# Binding a helix-and-loop surface on a molybdenum cofactor guanylyltransferase

The surface covered here combines a charged loop, a patch of nonpolar side chains and a short helix bearing an aspartate. It belongs to a probable molybdenum cofactor guanylyltransferase from Chloroflexota, and its partner was a helical minibinder of 87 residues. All structures were modeled, and every verdict on binding is a prediction drawn from a computed interface, not a measurement.

Target sequence: MIQSTSTVSAIVLAGGQSRRMGRDKALIDFQGNPVIVHVIAALRELTEDVLVVSNRADLYSPFGARVVPDYHPPCGPLGGLAVGLQTMLHELAIVVACDMPFLNVTLLRGLIERIAQYDAVVPQTGDGFEPLHAVYRRNCHDPIVQRLEHGERRVISFFADVRLRVVPESEWRVLDPTGRSLVNLNTPDDLNLLRSPAENG

Starting binder: DDDDDEEDEDMLYIFVIKYLIRRFLRAIRRGGPGSPEARRLARWIAALARKLLRRLRRRIRRGSREAARLYRIFYRIYRAIRRYLRQ

Folding the sequences together gives this model.
Amino acid sequence: MIQSTSTVSAIVLAGGQSRRMGRDKALIDFQGNPVIVHVIAALRELTEDVLVVSNRADLYSPFGARVVPDYHPPCGPLGGLAVGLQTMLHELAIVVACDMPFLNVTLLRGLIERIAQYDAVVPQTGDGFEPLHAVYRRNCHDPIVQRLEHGERRVISFFADVRLRVVPESEWRVLDPTGRSLVNLNTPDDLNLLRSPAENG
Amino acid sequence: DDDDDEEDEDMLYIFVIKYLIRRFLRAIRRGGPGSPEARRLARWIAALARKLLRRLRRRIRRGSREAARLYRIFYRIYRAIRRYLRQ
């Protein structure tokens, strides 16, 4: 059983086409900093091996993480995951989307501790899985590539090919009672739900 | 629109440069002008500013008055950072 956080890598998926400043989710201004700064800071509490998967090394390299090129052209988050798993230094990866500013280190550590003999640990919500807030073993790489070669682009497409542990909401909420860590800043509904309590106080 | 996309891209560089300048000034206050963190940040600021200036110069040749204004601002920043780094 892997229990040391010094044996994990962290992968931030920041791939995708930049269109407008307000649409680049990783560089949205959140509390005076780019969102990705908050994401990297949380992951740095768990590991020194933090990767950002992006074809924009010019923009992302200054934030203190290693930038790893995505496919050319990008083929979605499943492709970014494959690249990250191939390039990371360790055998396990924390994998998060780039626009999750409220990452909870306690929850992430709890997911790592649940890996045991599984290949992936994924939290479940009432709306489904959270595959871009999860832990994956390096050996997920080959199943992912096979799914990509068959035209699949959804991150969950390879879940049937591996030993998956689903962490139900009642279990992970013990570690993150608010659930804020799992919400992205990519829709108006999400943004309305993510209003920070008086954090300037 | 190609002009809108180009302007949006320039604003991304500007946003990141502004963030890095804040970090640079904080590093100077904490560790002084010789701080290794300050020097690392300054190198990133210089690299991004140089790239932004090249992009703005192309827009200036096409007649953009906004690009000319931005060029003067970031050229001063670039020169100040280069002077700092030569020490």
């Amino acid at each position: 059983m892997i229990q040391s956080t010094s044996t994990v890598s962290a992968i931030v998926l920041a791939g995708g086409q930049s269109r407008r400043m307000g649409r680049d989710k990783a560089l949205i201004d959140f509390q005076g900093n780019p969102v990705i700064v908050h994401v990297i800071a949380a992951l740095r509490e768990l590991t020194e091996d933090v990767l950002v998967v992006s074809n924009r090394a010019d923009l992302y390299s200054p934030f203190g993480a290693r930038v790893v090129p995505d496919y050319h052209p990008p083929c979605g988050p499943l492709g970014g995951l494959a690249v990250g798993l191939q390039t990371m230094l360790h055998e396990l990866a924390i994998v998060v989307a780039c626009d999750m500013p409220f990452l909870n280190v306690t929850l992430l550590r709890g997911l790592i501790e649940r890996i045991a003999q599984y290949d992936a640990v994924v939290p479940q919500t009432g709306d489904g899985f959270e595959p871009l807030h999860a832990v994956y073993r390096r050996n997920c790489h080959d199943p992912i590539v096979q799914r990509l070669e068959h035209g699949e682009r959804r991150v969950i497409s390879f879940f049937a090919d591996v030993r998956l542990r689903v962490v139900p909401e009642s279990e992970w909420r013990v570690l993150d009672p608010t659930g804020r860590s799992l919400v992205n800043l990519n829709t108006p509904d999400d943004l309305n739900l993510l209003r920070s309590p008086a954090e300037n106080g | 629109d190609d002009d809108d996309d180009e302007e949006d891209e320039d604003m991304l560089y500007i946003f990141v440069i502004k963030y890095l300048i804040r970090r640079f000034l904080r590093a100077i206050r904490r560790g002084g002008p010789g701080s290794p963190e300050a020097r690392r940040l300054a190198r990133w600021i210089a690299a991004l500013a140089r790239k932004l200036l090249r992009r703005l110069r192309r827009r200036i040749r096409r007649g953009s008055r906004e690009a000319a204004r931005l060029y003067r601002i970031f050229y001063r920043i670039y020169r100040a950072i280069r002077r700092y780094l030569r020490q």

The target's loop ran from Arg19 to Asp24, while Leu27, Pro34, Val37, Leu59, Pro62 and Phe63 formed the nonpolar patch, with Arg56 and Asp58 nearby. The binder's first helix lay across this surface, and its second met the stretch from Asp58 to Pro62. Each variant was built on the running best and compared with it. Substitutions always refer to the binder.

## 1. E9P+K51I

Predicted affinity fell sharply with E9P+K51I. The binder's Glu9, in the first helix, had formed a salt bridge with target Arg56, and its Lys51, in the second, another with Asp58. Both charges were removed, and proline also tends to disrupt helices. The variant had no reliable pose, and the starting design was retained.

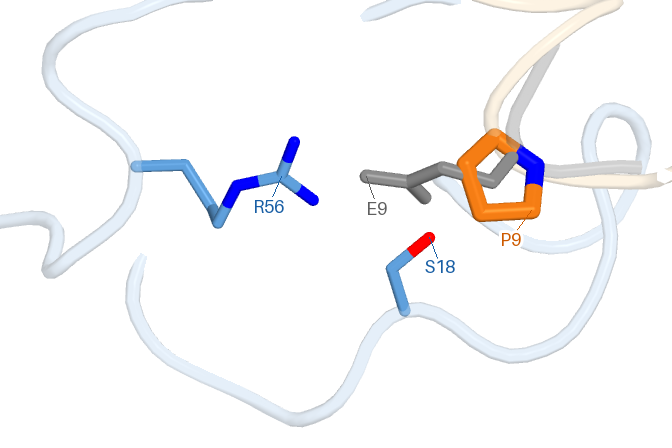
E9P is overlaid on the earlier pose near target Ser18 and Arg56, with the old side chain gray, the new one orange and target residues blue. Each close-up shows one of several predicted models, with close polar atoms joined by dashes; some don't hold up in repeat predictions, and the text doesn't count them.

## 2. L12N+F15A

L12N+F15A was predicted to be helpful and became the running best. In the first helix, Leu12 had rested against target Met21, Asp24 and Leu27. Asn12 still touched Leu27 and hydrogen-bonded to target Arg23 and the Asp24 backbone, so an amide plausibly suited this polar loop. Ala15 kept the contact with Leu27 but gave up those Phe15 had made with Asp29 and Pro34. The binder's Asp8, Met11 and Val16 also gained contacts with target Gly22, Arg23 and Pro62, respectively. Neither substitution could be credited alone.

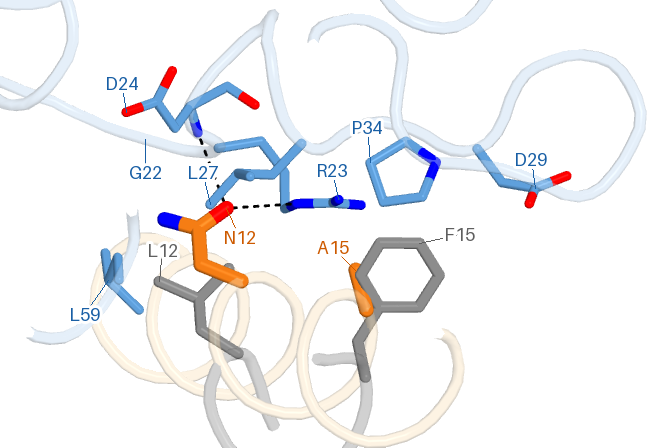
L12N+F15A is shown with target Arg23, Asp24, Leu27, Asp29 and Pro34.

## 3. V16D+L20V

V16D+L20V caused a large fall in predicted affinity, and no dependable pose emerged. The binder's Val16 had lain against target Leu27, Pro62 and Phe63, and its Leu20, a turn further along, against Pro62. Burying a carboxylate among these nonpolar groups was probably costly, and valine offered less reach than leucine.

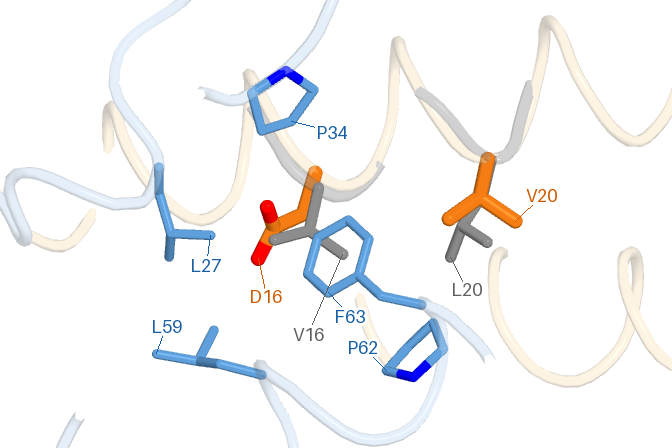
V16D+L20V is overlaid on the earlier pose beside target Leu27, Pro62 and Phe63.

## 4. M11I+R23D

The pair M11I+R23D was predicted to be very harmful. Met11 had leaned on the target's Arg23, while the binder's own Arg23 only grazed Pro62. Branching at position 11 or charge reversal at 23 might have been responsible, but the variant could not be placed reliably, and the modest earlier contacts did not explain so large a loss.

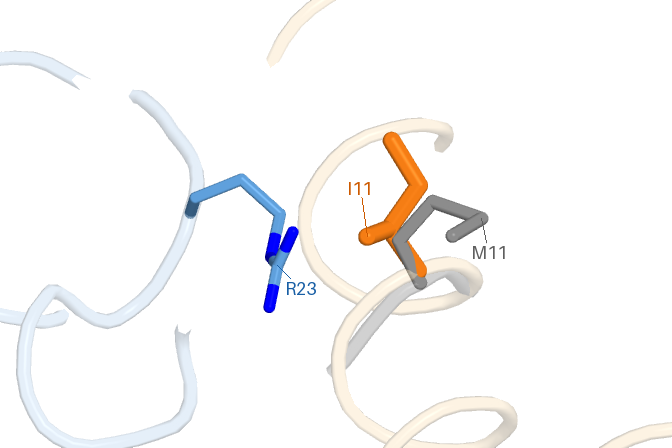
M11I is overlaid on the earlier pose next to target Arg23.

## 5. D5E+Y19F

With D5E+Y19F, predicted affinity fell. Glu5 lost the faint contact that Asp5 had made with target Gly22. The binder's Phe19 lacked the tyrosine hydroxyl but met the same target residues, Pro34, Val37 and Phe63. These small differences left the decline unexplained.

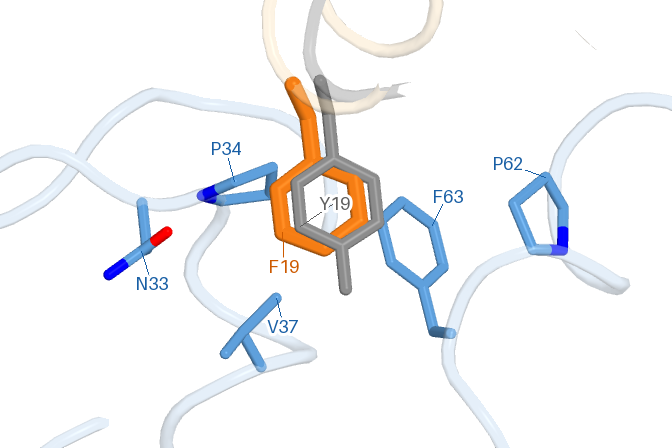
Y19F is shown among target Asn33, Pro34, Val37, Pro62 and Phe63.

## 6. Y19V+K51E

Predicted affinity dropped steeply for Y19V+K51E, which yielded no trustworthy pose. Valine was probably too short to span target Pro34, Val37 and Phe63 as the binder's Tyr19 had. Glu51 meanwhile put a negative charge where lysine had paired with target Asp58, inviting repulsion.

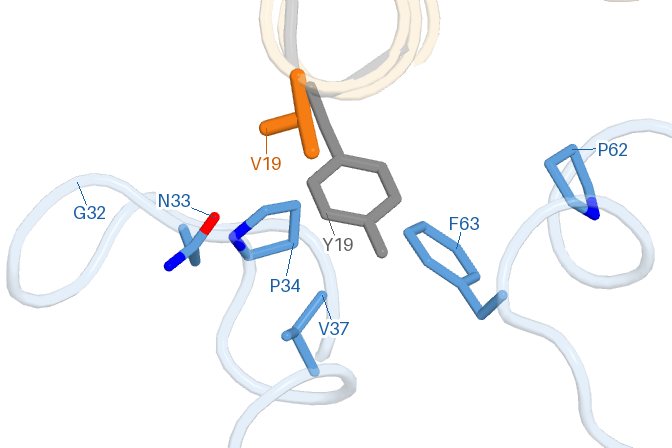
Y19V is overlaid on the earlier pose near target Pro34, Val37 and Phe63.

## 7. M11L+L20G

M11L+L20G was predicted to be harmful. The binder's Leu11 preserved the contact with target Arg23, but Gly20 had no side chain to rest on Pro62. That loss and glycine's weak preference for helices were the likelier causes, and a new contact between binder Val16 and target Leu59 did not compensate.

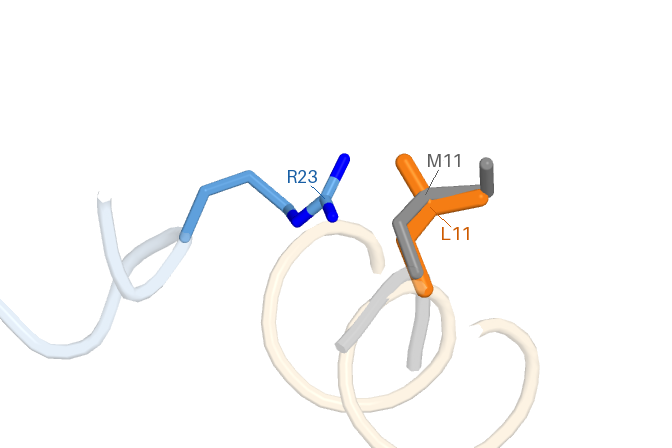
M11L is shown beside target Arg23.

## 8. L41Y+W44Y

Predicted affinity rose with L41Y+W44Y, and both second-helix substitutions were carried forward. Like Trp44, Tyr44 lay against target Ser61 and Pro62, but it added a hydrogen bond to the Ser61 backbone. The binder's Leu48 also reached Asp58, although its Val16 left Pro62. Neither residue at position 41 made lasting contact with the target, which suggested, without isolating it, that Tyr44 mattered more.

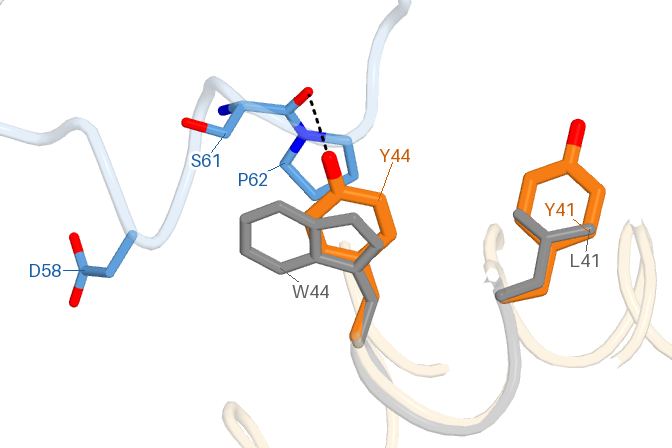
L41Y+W44Y is shown with target Asp58, Ser61 and Pro62.

## 9. Y44L+L48M

A large loss of predicted affinity followed Y44L+L48M. Leu44 kept neither the ring's contacts with target Ser61 and Pro62 nor its hydrogen bond, and Met48 only brushed Asp58 and Leu59. The binder's Asn12 and Val16 gained nonpolar contacts, but Asn12 lost its bond to target Arg23 and Lys51 its salt bridge. Loosening the second helix seemed to disturb the wider interface.

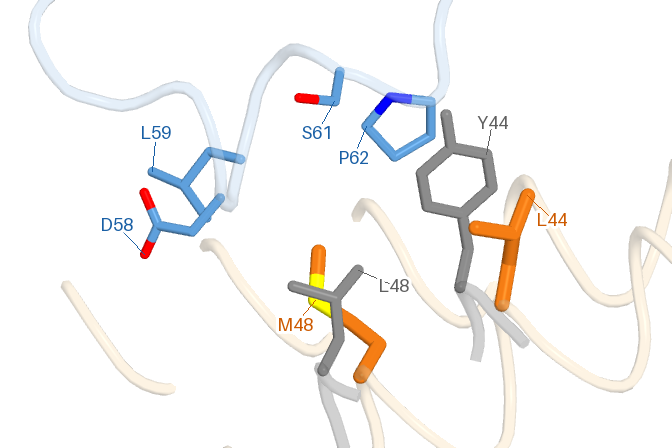
Y44L+L48M is shown with target Asp58, Leu59, Ser61 and Pro62.

## 10. D1N+K51I

D1N+K51I was predicted to be strongly harmful. The binder's terminal Asp1 had only skimmed target Arg20, so losing that contact probably mattered little. Ile51 could not pair with Asp58, the pose shifted, and binder Leu48 also left that aspartate. The lysine may have helped hold the second helix in place.

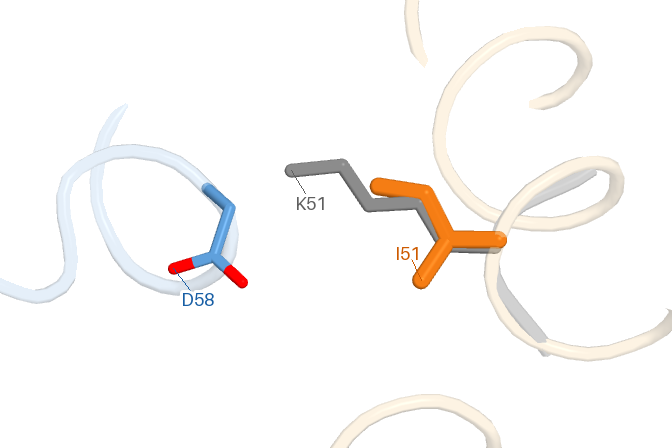
K51I is shown near target Asp58.

## 11. N12H+L20Y

For N12H+L20Y, predicted affinity fell a long way, and the pose was uncertain. The binder's Asn12 had hydrogen-bonded to target Arg23 and the Asp24 backbone, a geometry histidine might not reproduce. Tyrosine may also have been too bulky where binder Leu20 had met Pro62.

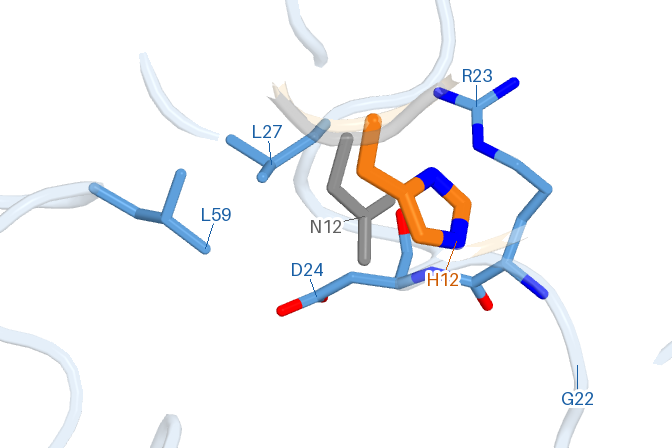
N12H is overlaid on the earlier pose beside target Arg23, Asp24 and Leu27.

## 12. Y19F+R22N

Y19F+R22N lowered predicted affinity. The binder's Phe19 stayed on target Pro34, Val37 and Phe63 but lacked the contact Tyr19 now made with Asn33. Asn22 lost the hydrogen bond from binder Arg22 to the target's Gly32 backbone, presumably for want of length. Both substitutions thus withdrew from the same loop.

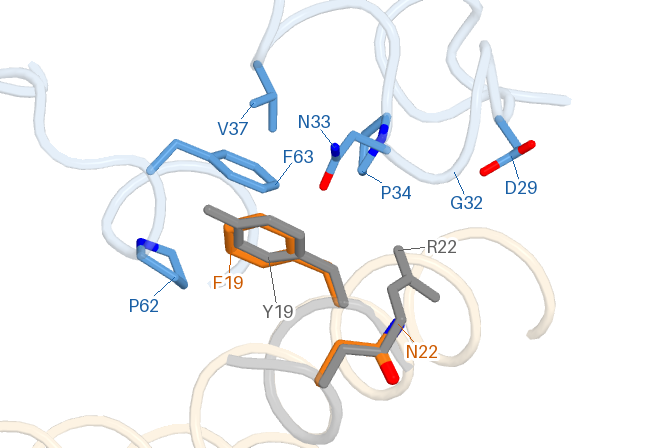
Y19F+R22N is shown with target Gly32, Asn33, Pro34, Val37 and Phe63.

## 13. D1W+D8Q

The predicted effect of D1W+D8Q was harmful. Trp1 lost the marginal contact with target Arg20. In the first helix, Gln8 kept the aspartate's contacts with target Gly22 and Arg23 and even added a hydrogen bond to the Arg23 backbone. The contacts offered no clear reason for the fall.

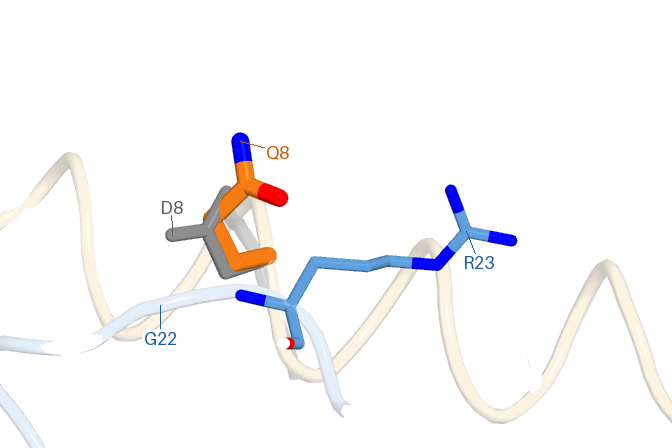
D8Q is shown beside target Gly22 and Arg23.

## 14. Y19F+Y44V

Predicted affinity fell markedly with Y19F+Y44V. The binder's Phe19 again missed target Asn33, while Val44 lost Ser61 and scarcely reached Pro62, although Val16 gained Leu59. The other Y19F variants had fallen less, so the missing ring and hydrogen bond at position 44 probably deepened the loss.

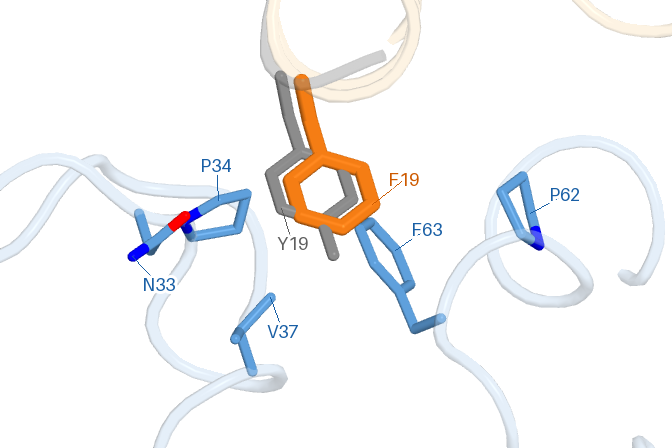
Y19F is shown with target Asn33, Pro34, Val37, Pro62 and Phe63.

## 15. M11I+K51L

M11I+K51L was predicted to do harm. The binder's Ile11 did not hold the contact with target Arg23, and Leu51 only grazed Asp58, with no charge to offer it. Binder Asn12 gained Leu59 but lost its hydrogen bond to Arg23. Weakened polar contacts on both helices could account for the result.

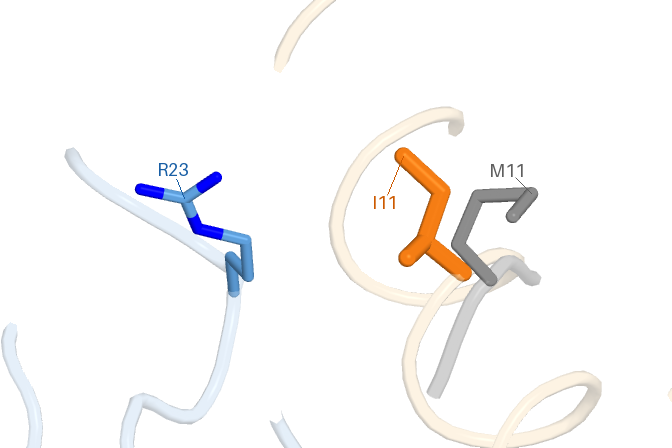
M11I is shown near target Arg23.

## 16. D5N+Y19N

D5N+Y19N sent predicted affinity far down and left no convincing pose. The binder's Asp5 had made only glancing contact with target Arg19, whereas its Tyr19 had covered Asn33, Pro34, Val37 and Phe63. A short, polar asparagine was probably a poor match for that largely nonpolar surface.

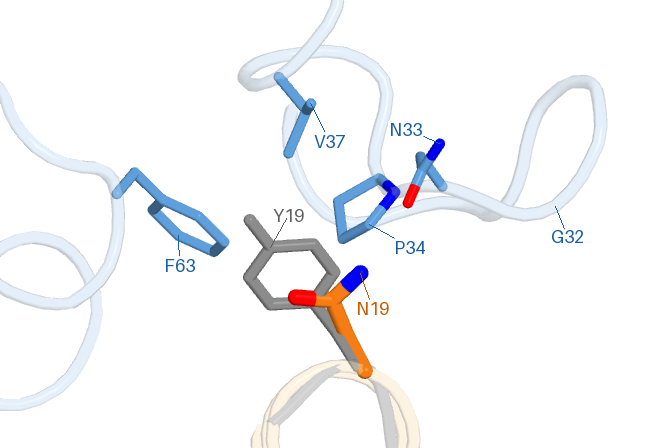
Y19N is overlaid on the earlier pose near target Asn33, Pro34, Val37 and Phe63.

## 17. D8A+Y19W

With D8A+Y19W, predicted affinity rose, giving a new running best. The binder's Ala8 maintained contact with target Gly22 and Arg23 without a charge. Trp19 kept all the tyrosine's partners, extended to Pro62 and hydrogen-bonded to Asn33. The larger indole plausibly covered the patch more fully, though helix-favoring alanine may also have contributed.

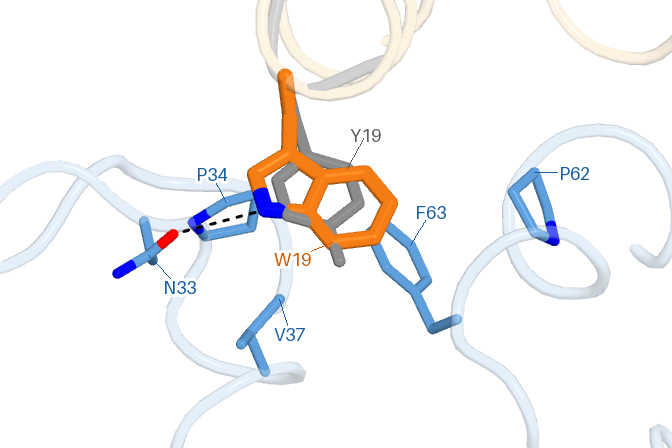
Y19W is shown among target Asn33, Pro34, Val37, Pro62 and Phe63.

## The best design

The best design overall carried D8A+L12N+F15A+Y19W+L41Y+W44Y. Its predicted affinity was far above that of the start, and its interface was modeled with confidence.

Final binder: DDDDDEEAEDMNYIAVIKWLIRRFLRAIRRGGPGSPEARRYARYIAALARKLLRRLRRRIRRGSREAARLYRIFYRIYRAIRRYLRQ

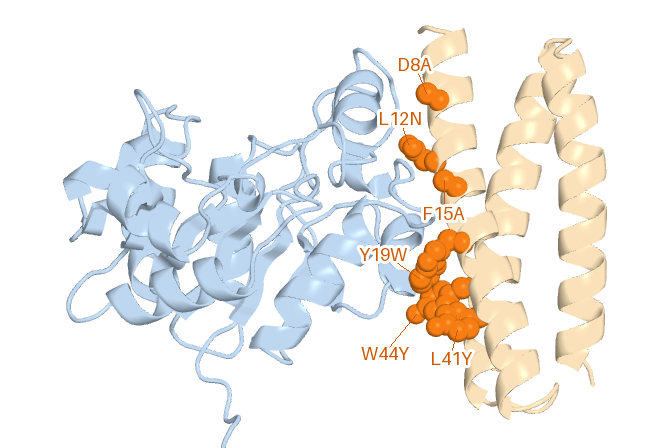
The whole final complex is shown with the target pale blue, the binder pale orange and side chains that differ from the start as orange spheres.

## What the target wants

Substitutions came in pairs, so preferences at single positions remain inferences. On the binder's first helix, the predictions favored a large aromatic residue at 19, best of all tryptophan, spanning target Pro34, Val37, Pro62 and Phe63 while bonding to Asn33. Nonpolar Val16 and Leu20 flanked it. Facing the target's Arg23 and Asp24, they favored a compact hydrogen-bonding amide at 12, with unbranched Met11 and small alanines at 8 and 15.

On the second helix, they favored tyrosine at 44 against target Ser61 and Pro62, with Leu48 and positively charged Lys51 at Asp58. Other polar contacts ran from binder Glu9 to Arg56, from binder Arg22 to the Gly32 backbone, and from the never-varied Tyr13 to Asp58, although Glu9 also sat near the like-charged Asp24.

The predictions weighed against a short side chain at 19, an aliphatic one at 44, a charge at 16, proline at 9, shrinking or enlarging Leu20, and removing or reversing the positive charge at 51.